# Substitutions in a minibinder for isopentenyl-diphosphate delta-isomerase

The target is bacterial isopentenyl-diphosphate delta-isomerase.

Target sequence: MAEKVKDTSTIGTDFVVLVDEDDRVLGTMGKMEAHEKGLLHRAFSVLLYNDAGEMLIQKRAAGKYHTPGLWANACCSHPRAGEGVLDAASRRLREELGIEIPPDALRSGGSFIYRASFDNGLTEHEFDTMVIGRFNGDVIRFNPQEVDAVNWISMEALKALVKEKPERFTPWFMEILKRL

Starting binder sequence: MEKTEKQIAAALFSYLSSSKGRKKVEEKLGGKPKNWSAAKDFIAKKFGGKIDPLEASEIFQKIPVEEREKAFEEGLKEAKKDPEFSEILEKLI

This is the structural model for those sequences.
């Protein structure tokens, strides 16, 4: 596995970890092929809270291939082969949002299997681990190729907006919110 | 005109929604409200209840960085014109 695979301009060189429903590793596959075939693979969704009880959410950049312009949790991604989920979450928080939280300050909030087909012919089929963290700072610099905006929002306001305007949010984020 | 009002509302709301912005609010108010969400709800209601947290964030991001603090200060000035503003702060503590 190449350490330089974090460059999003090389789509198709990223690999995902294929798993069974018990999260046992079956192998690896190119990210696009796994989504084209709808194969179950390891993923994580980071949920960050501040001391006011608000959740950090992001608006996905307009140029993203998948669900552009929709709001979601702090970040979502795939661990690399041999990479722990908490290590991957820590890495992606830094890469997408400029947030420095070490892996030992993050914890698992449980997992669920998520499957959805999209208009672009791709299928997400993920063993998705919710990663919980606390962050009381600000997002000063986020990666504009991945993120258009961020917001701290109360859980009450967020649940109301999701109910009223679900089309503004990614489908997986709405699935996550049902489990909180 | 209406664009300017939306910009100052968005700036105030966004300052209430960030750690750095909250420090600026505390400096201007000489104190620290205990309930930041209630303060944000008051601002949303003052501007007709039509600006939500997500819309405010999007509008704020379009304000040039060098103009953001001035927009926030104008928003705070407008909020203080509401006679209930000081009551909301007292109830927030």
């Amino acid at each position: 596995m190449a350490e330089k695979v974090k460059d999003t301009s090389t789509i198709g060189t990223d690999f995902v970890v294929l798993v069974d429903e018990d999260d046992r590793v079956l192998g690896t596959m190119g990210k696009m092929e796994a989504h084209e075939k709808g194969l179950l693979h390891r993923a994580f969704s980071v949920l960050l809270y501040n001391d006011a009880g608000e959740m950090l959410i992001q608006k996905r950049a307009a140029g993203k291939y998948h669900t552009p312009g929709l709001w979601a949790n702090a970040c979502c991604s795939h661990p690399r082969a041999g990479e722990g989920v908490l290590d991957a979450a820590s890495r992606r928080l830094r890469e997408e949002l400029g947030i420095e939280i070490p892996p030992d300050a993050l914890r698992s909030g449980g997992s669920f299997i998520y499957r959805a087909s999209f208009d672009n012919g791709l299928t997400e089929h993920e063993f998705d681990t919710m990663v919980i963290g606390r962050f009381n700072g600000d997002v000063i610099r986020f990666n504009p190729q991945e993120v258009d905006a961020v917001n701290w929002i109360s859980m009450e306001a967020l649940k109301a907006l999701v109910k009223e305007k679900p089309e503004r949010f990614t489908p997986w984020f709405m699935e996550i919110l049902k489990r909180l | 005109m209406e664009k300017t009002e939306k910009q100052i509302a968005a700036a105030l709301f966004s300052y209430l929604s960030s750690s750095k912005g909250r420090k600026k609010v505390e400096e201007k108010l000489g104190g620290k409200p205990k309930n930041w969400s209630a303060a944000k709800d008051f601002i949303a209601k003052k501007f007709g209840g039509k600006i939500d947290p997500l819309e405010a964030s999007e509008i704020f991001q379009k304000i040039p960085v060098e103009e953001r603090e001035k927009a926030f200060e104008e928003g705070l000035k407008e909020a203080k014109k509401d006679p209930e503003f000081s009551e909301i702060l007292e109830k927030l503590i």

All structures and binding effects here are computed predictions, not laboratory measurements.

## K40R

Q: Binder K40 forms a salt bridge with target E54 and a hydrogen bond to the target's W152 backbone. What does K40R do to predicted affinity?

A: It lowers it, and the variant cannot be placed reliably on the target. The charge is unchanged, so arginine's bulkier tip may fit poorly.

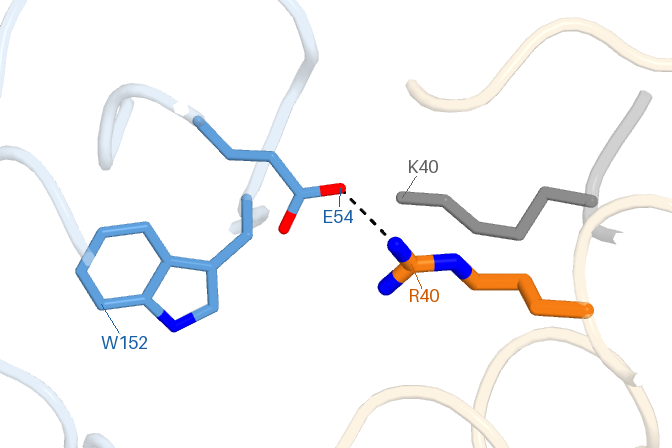
K40R beside target E54 and W152, with the old side chain gray, the new one orange and target residues blue. Each close-up shows one of several predicted models, with close polar atoms joined by dashes; the text follows the consensus of the predictions, so the two can differ.

## L54K

Q: Binder L54, in helix 4, nestles against target W71, L161, R168 and F169. Verdict on L54K?

A: Strongly detrimental to predicted binding, with no convincing docked arrangement. Burying a charge in this largely hydrophobic patch, beside a positive arginine, is probably costly.

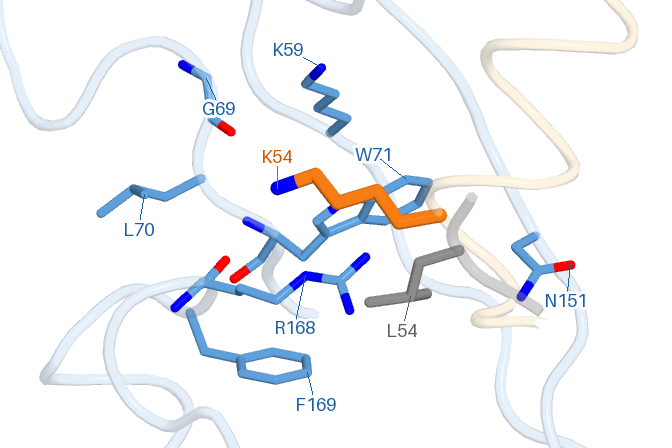
L54K overlaid on the parent's pose, near target K59, W71, R168 and F169.

## S18R

Q: Binder loop residue S18 only grazes target D138. Is the S18R variant predicted to bind worse than the parent sequence?

A: Yes, it is worse, and its placement is uncertain. Although arginine could pair with aspartate, this loop may suit serine's small, polar side chain.

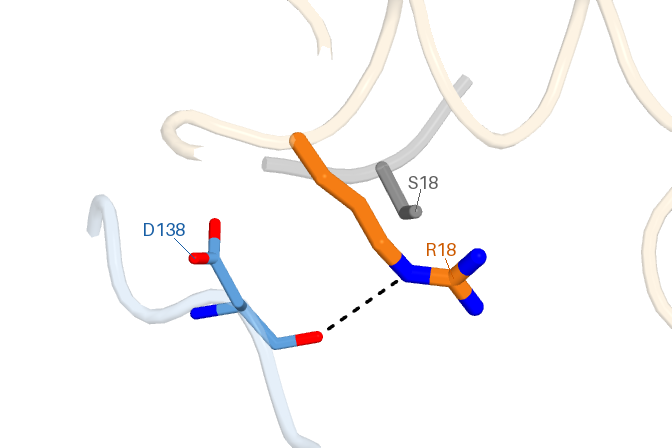
S18R beside target D138.

## S18N and L54V

Q: Binder S18 skims target D138, while binder L54 fills the patch around target W71. If S18N and L54V were the only differences from the parent sequence, would predicted binding remain the same?

A: No, it would decrease, and no dependable complex emerges. Valine is shorter and less suited to helices than leucine, but either substitution could be responsible.

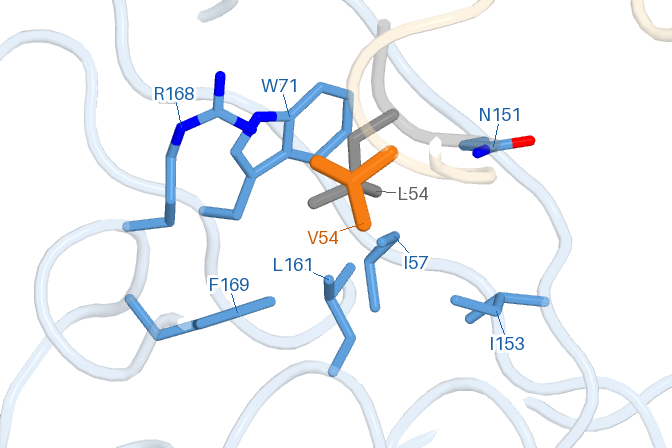
L54V among target residues including W71, L161 and F169.

## S17L

Q: Binder S17, in helix 1, brushes target W152. Judge the S17L variant: does predicted binding drop?

A: Yes, it drops. Leucine finds no lasting contact, although binder S19 gains a hydrogen bond to target D138. The position may prefer a polar side chain.

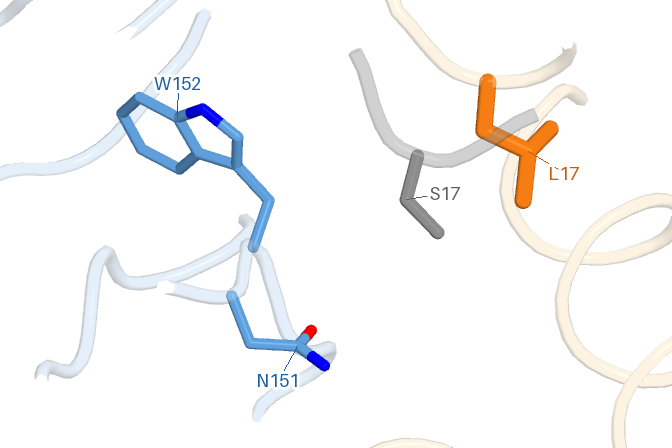
S17L near target N151 and W152.

## P53Q

Q: Binder P53, in helix 4, rests against target I153 and L161. What verdict would you give P53Q?

A: Favorable; predicted binding goes up, and this variant becomes the parent sequence. Glutamine keeps only the contact with target I153, so the contacts do not explain the gain. Relaxing proline's backbone constraint may help.

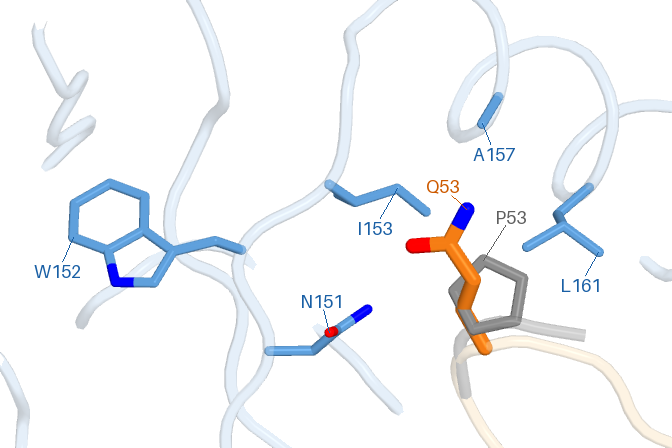
P53Q near target N151, I153 and L161.

## S18A and Q53P

Q: Binder S18 lightly meets target D138, and binder Q53 leans on target I153. What do S18A and Q53P do to predicted affinity?

A: They lower it. Binder A18 still grazes target D138, binder P53's backbone hydrogen-bonds to target N151, and binder S19 gains a bond to target D138, but binder D52 leaves target L161. The result fits a preference for glutamine over proline, though S18A may contribute.

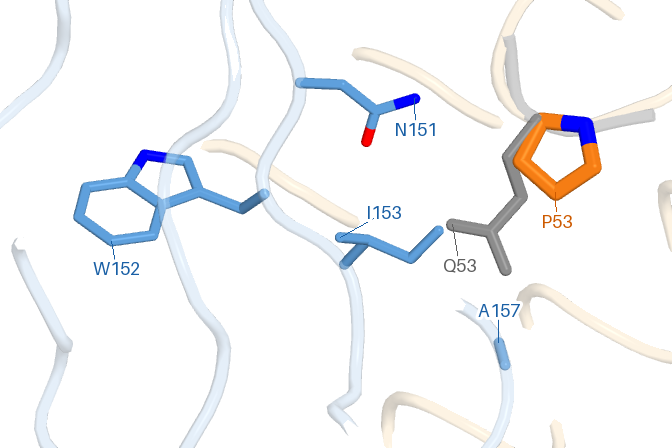
Q53P near target N151, W152, I153 and A157.

## S17W

Q: In the parent sequence, binder S17 has only faint contact with target N151 and W152. Verdict on S17W?

A: Detrimental to modelled binding. Binder W17 and L54 settle against target N151, and binder S19 gains a hydrogen bond to target D138. However, binder D52 and E58 lose salt bridges to target K165 and R168, respectively, suggesting that the large ring shifts the interface.

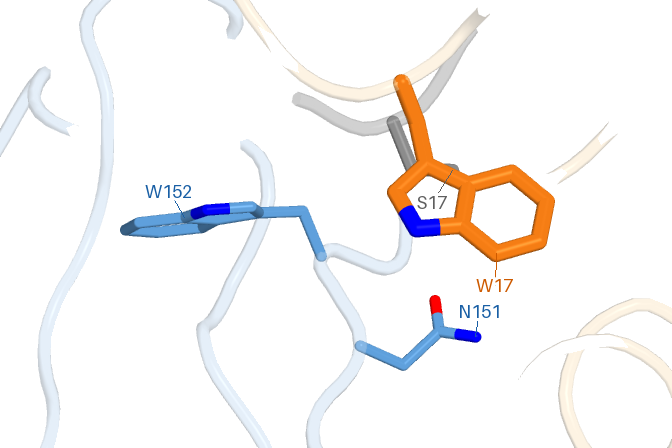
S17W beside target N151 and W152.

## L54F and E58I

Q: Binder L54 occupies the hydrophobic patch, while binder E58 forms a salt bridge with target K59 and a hydrogen bond with target W71. Is the variant with L54F and E58I predicted to bind worse than the parent sequence?

A: Yes, far worse, and its position on the target is unresolved. Isoleucine cannot make either polar interaction, and phenylalanine may crowd the patch, but their effects cannot be separated.

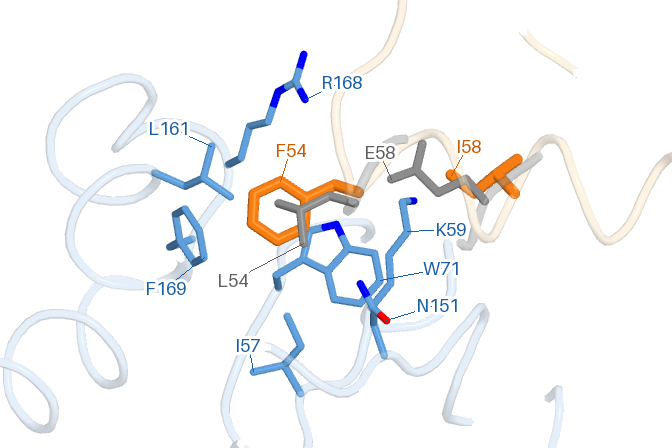
L54F and E58I near target K59, W71, L161 and F169.

## E55W

Q: Binder E55, in helix 4, just reaches target R168. If E55W were the only difference from the parent sequence, would predicted binding remain the same?

A: No, it would decrease. Tryptophan makes equally slight contact, although binder Q53 gains a backbone hydrogen bond to target N151. Giving up a negative charge near arginine, with no packing in return, may explain the loss.

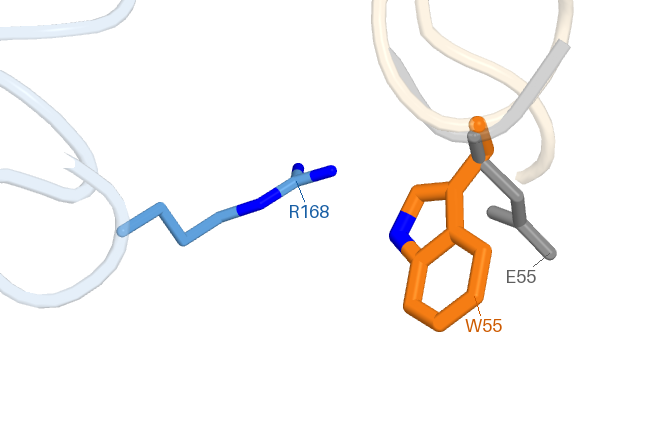
E55W beside target R168.

## S18K, S37H and E55W

Q: Binder S18 grazes target D138, binder S37 brushes target E54 and S154, and binder E55 skims target R168. Judge the variant with S18K, S37H and E55W: does predicted binding drop?

A: Yes, it drops sharply, leaving no trustworthy model of the complex. E55W is unfavorable alone, and the other two substitutions may add to the damage.

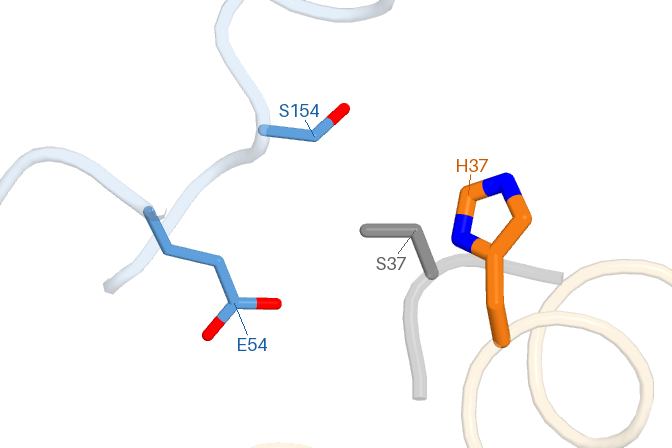
S37H near target E54 and S154.

## G75A and D82N

Q: Neither binder G75, in helix 5, nor binder D82, in a loop, keeps contact with the target. What verdict would you give G75A with D82N?

A: Favorable; predicted binding goes up, and both join the parent sequence. Neither new residue engages the target. Elsewhere, binder F13 meets target N151, and target D138 gains a hydrogen bond from binder S19 while losing one from the binder's K20 backbone. Alanine may steady the helix, but neither substitution is tested alone.

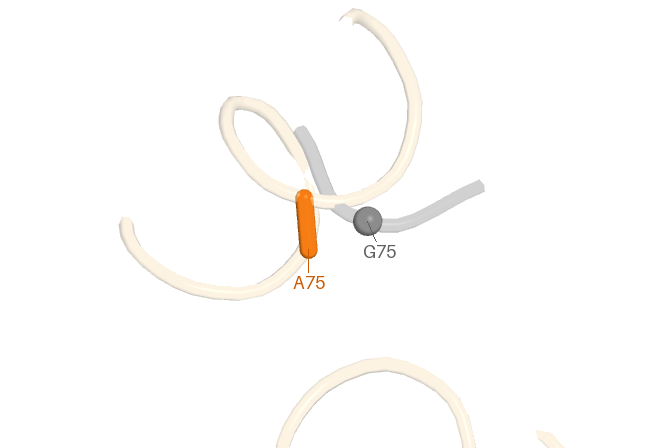
G75A with the parent overlaid on the variant's pose, and no target residue near enough to draw.

## S17N, S37N and K40H

Q: Binder S17 lightly touches target D138, N151 and W152, while binder S37 and K40 hydrogen-bond to the target backbone at S154 and W152, respectively. What do S17N, S37N and K40H do to predicted affinity?

A: They raise it, and all three are carried forward. Binder N17 lies against target W152 and hydrogen-bonds to its backbone, binder N37 merely grazes target E156, and binder H40 has no persistent contact.

Binder L54 now reaches target I57, and binder Q53 rests on target N151, bonding through its backbone instead of its side chain. Binder F13 leaves target N151, and binder D52 loses its bridge to target K165. Binder N17 may take over the lysine's backbone bond, though the gain belongs to the three together.

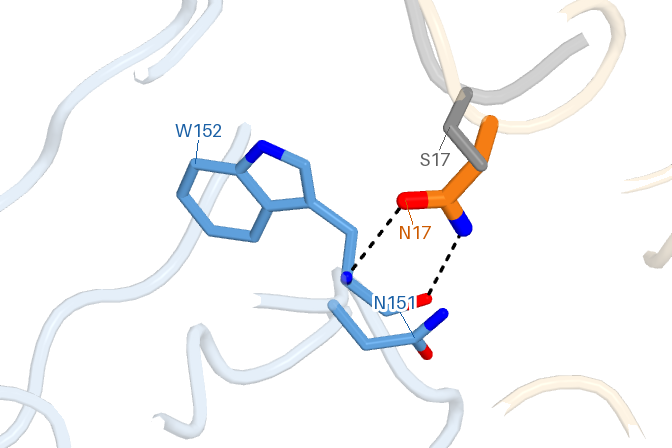
S17N beside target N151 and W152.

## N17L

Q: Binder N17 holds target W152 through packing and a hydrogen bond to its backbone. Verdict on N17L?

A: Highly detrimental to predicted binding. Leucine only brushes target E54 and W152. Binder Q53 gains hydrogen bonds and binder S57 gains packing, but the latter loses its bond to the target's V150 backbone, and binder L54 leaves target I57. Leucine is close to asparagine in size, so the missing amide is the likely cause.

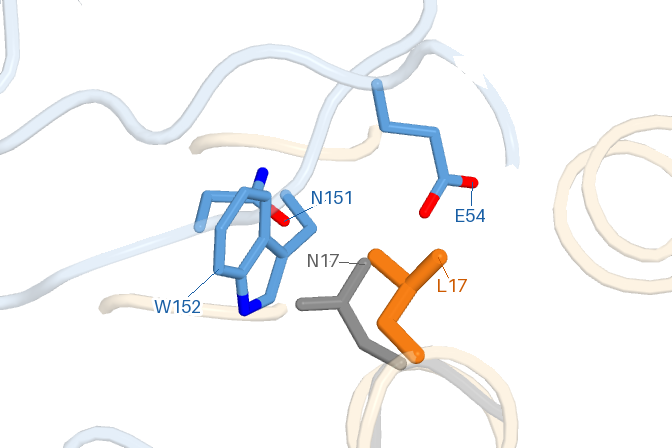
N17L near target E54, N151 and W152.

## N37R, D52N and Q61S

Q: Binder N37 grazes target E156, binder D52 forms a salt bridge with target R168, and binder Q61 rests on target F142. Is the variant with N37R, D52N and Q61S predicted to bind worse than the parent sequence?

A: Yes, much worse. Binder R37 and E58 gain salt bridges to target E156 and R168, while binder N52 and S61 switch to packing against target L161 and A149, respectively. Binder L54 loses target I57. The new contacts apparently fail to replace the old ones, though no single substitution can be blamed.

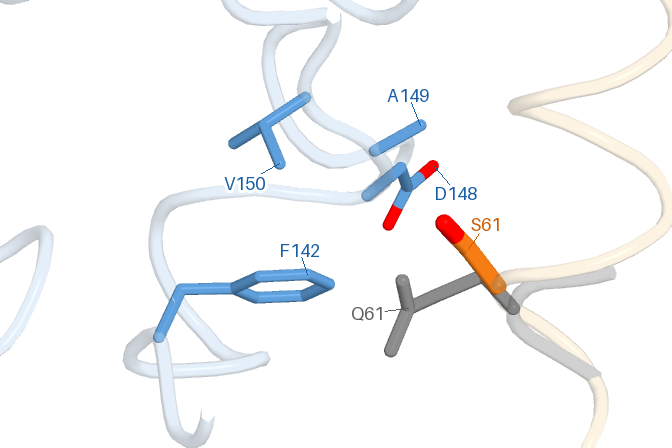
Q61S near target F142, D148, A149 and V150.

## What this target wants from a binder

The best design carries S17N, S37N, K40H, P53Q, G75A and D82N. It is predicted to bind far better than the starting design, with a confidently modelled interface.

Final sequence: MEKTEKQIAAALFSYLNSSKGRKKVEEKLGGKPKNWNAAHDFIAKKFGGKIDQLEASEIFQKIPVEEREKAFEEALKEAKKNPEFSEILEKLI

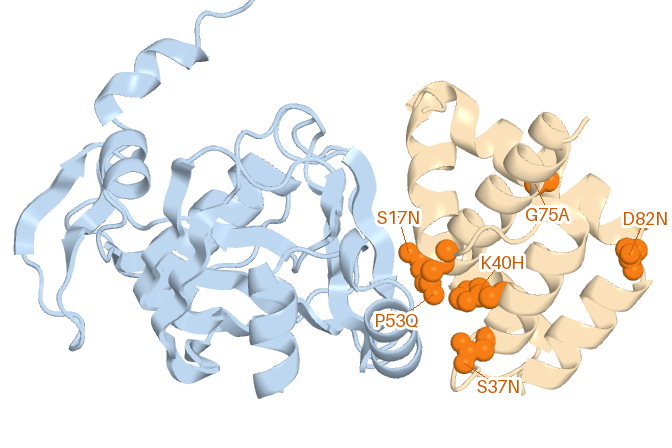
The final complex, with the target pale blue, the binder pale orange and side chains that differ from the start as orange spheres.

The predictions favor an interface built on binder helix 4. Leucine at binder position 54 fits against target I57, W71, L161 and F169. Acidic residues flank it, with binder D52 pairing with target R168 and binder E58 with target K59 and W71. Binder Q53 and Q61 lie against target I153 and F142, respectively.

Along the target strand from V150 to W152, the models favor neutral hydrogen-bonding partners: binder N17, S57 and the Q53 backbone. Binder S19 adds hydrogen bonds to target D138, and binder R22 supplies a positive charge for target E54.

On the binder, the predictions disfavor leucine or tryptophan at 17, arginine at 18 or 40, proline at 53, lysine at 54 and tryptophan at 55. Every variant that replaces binder S18 or L54 fares worse, so both are worth keeping.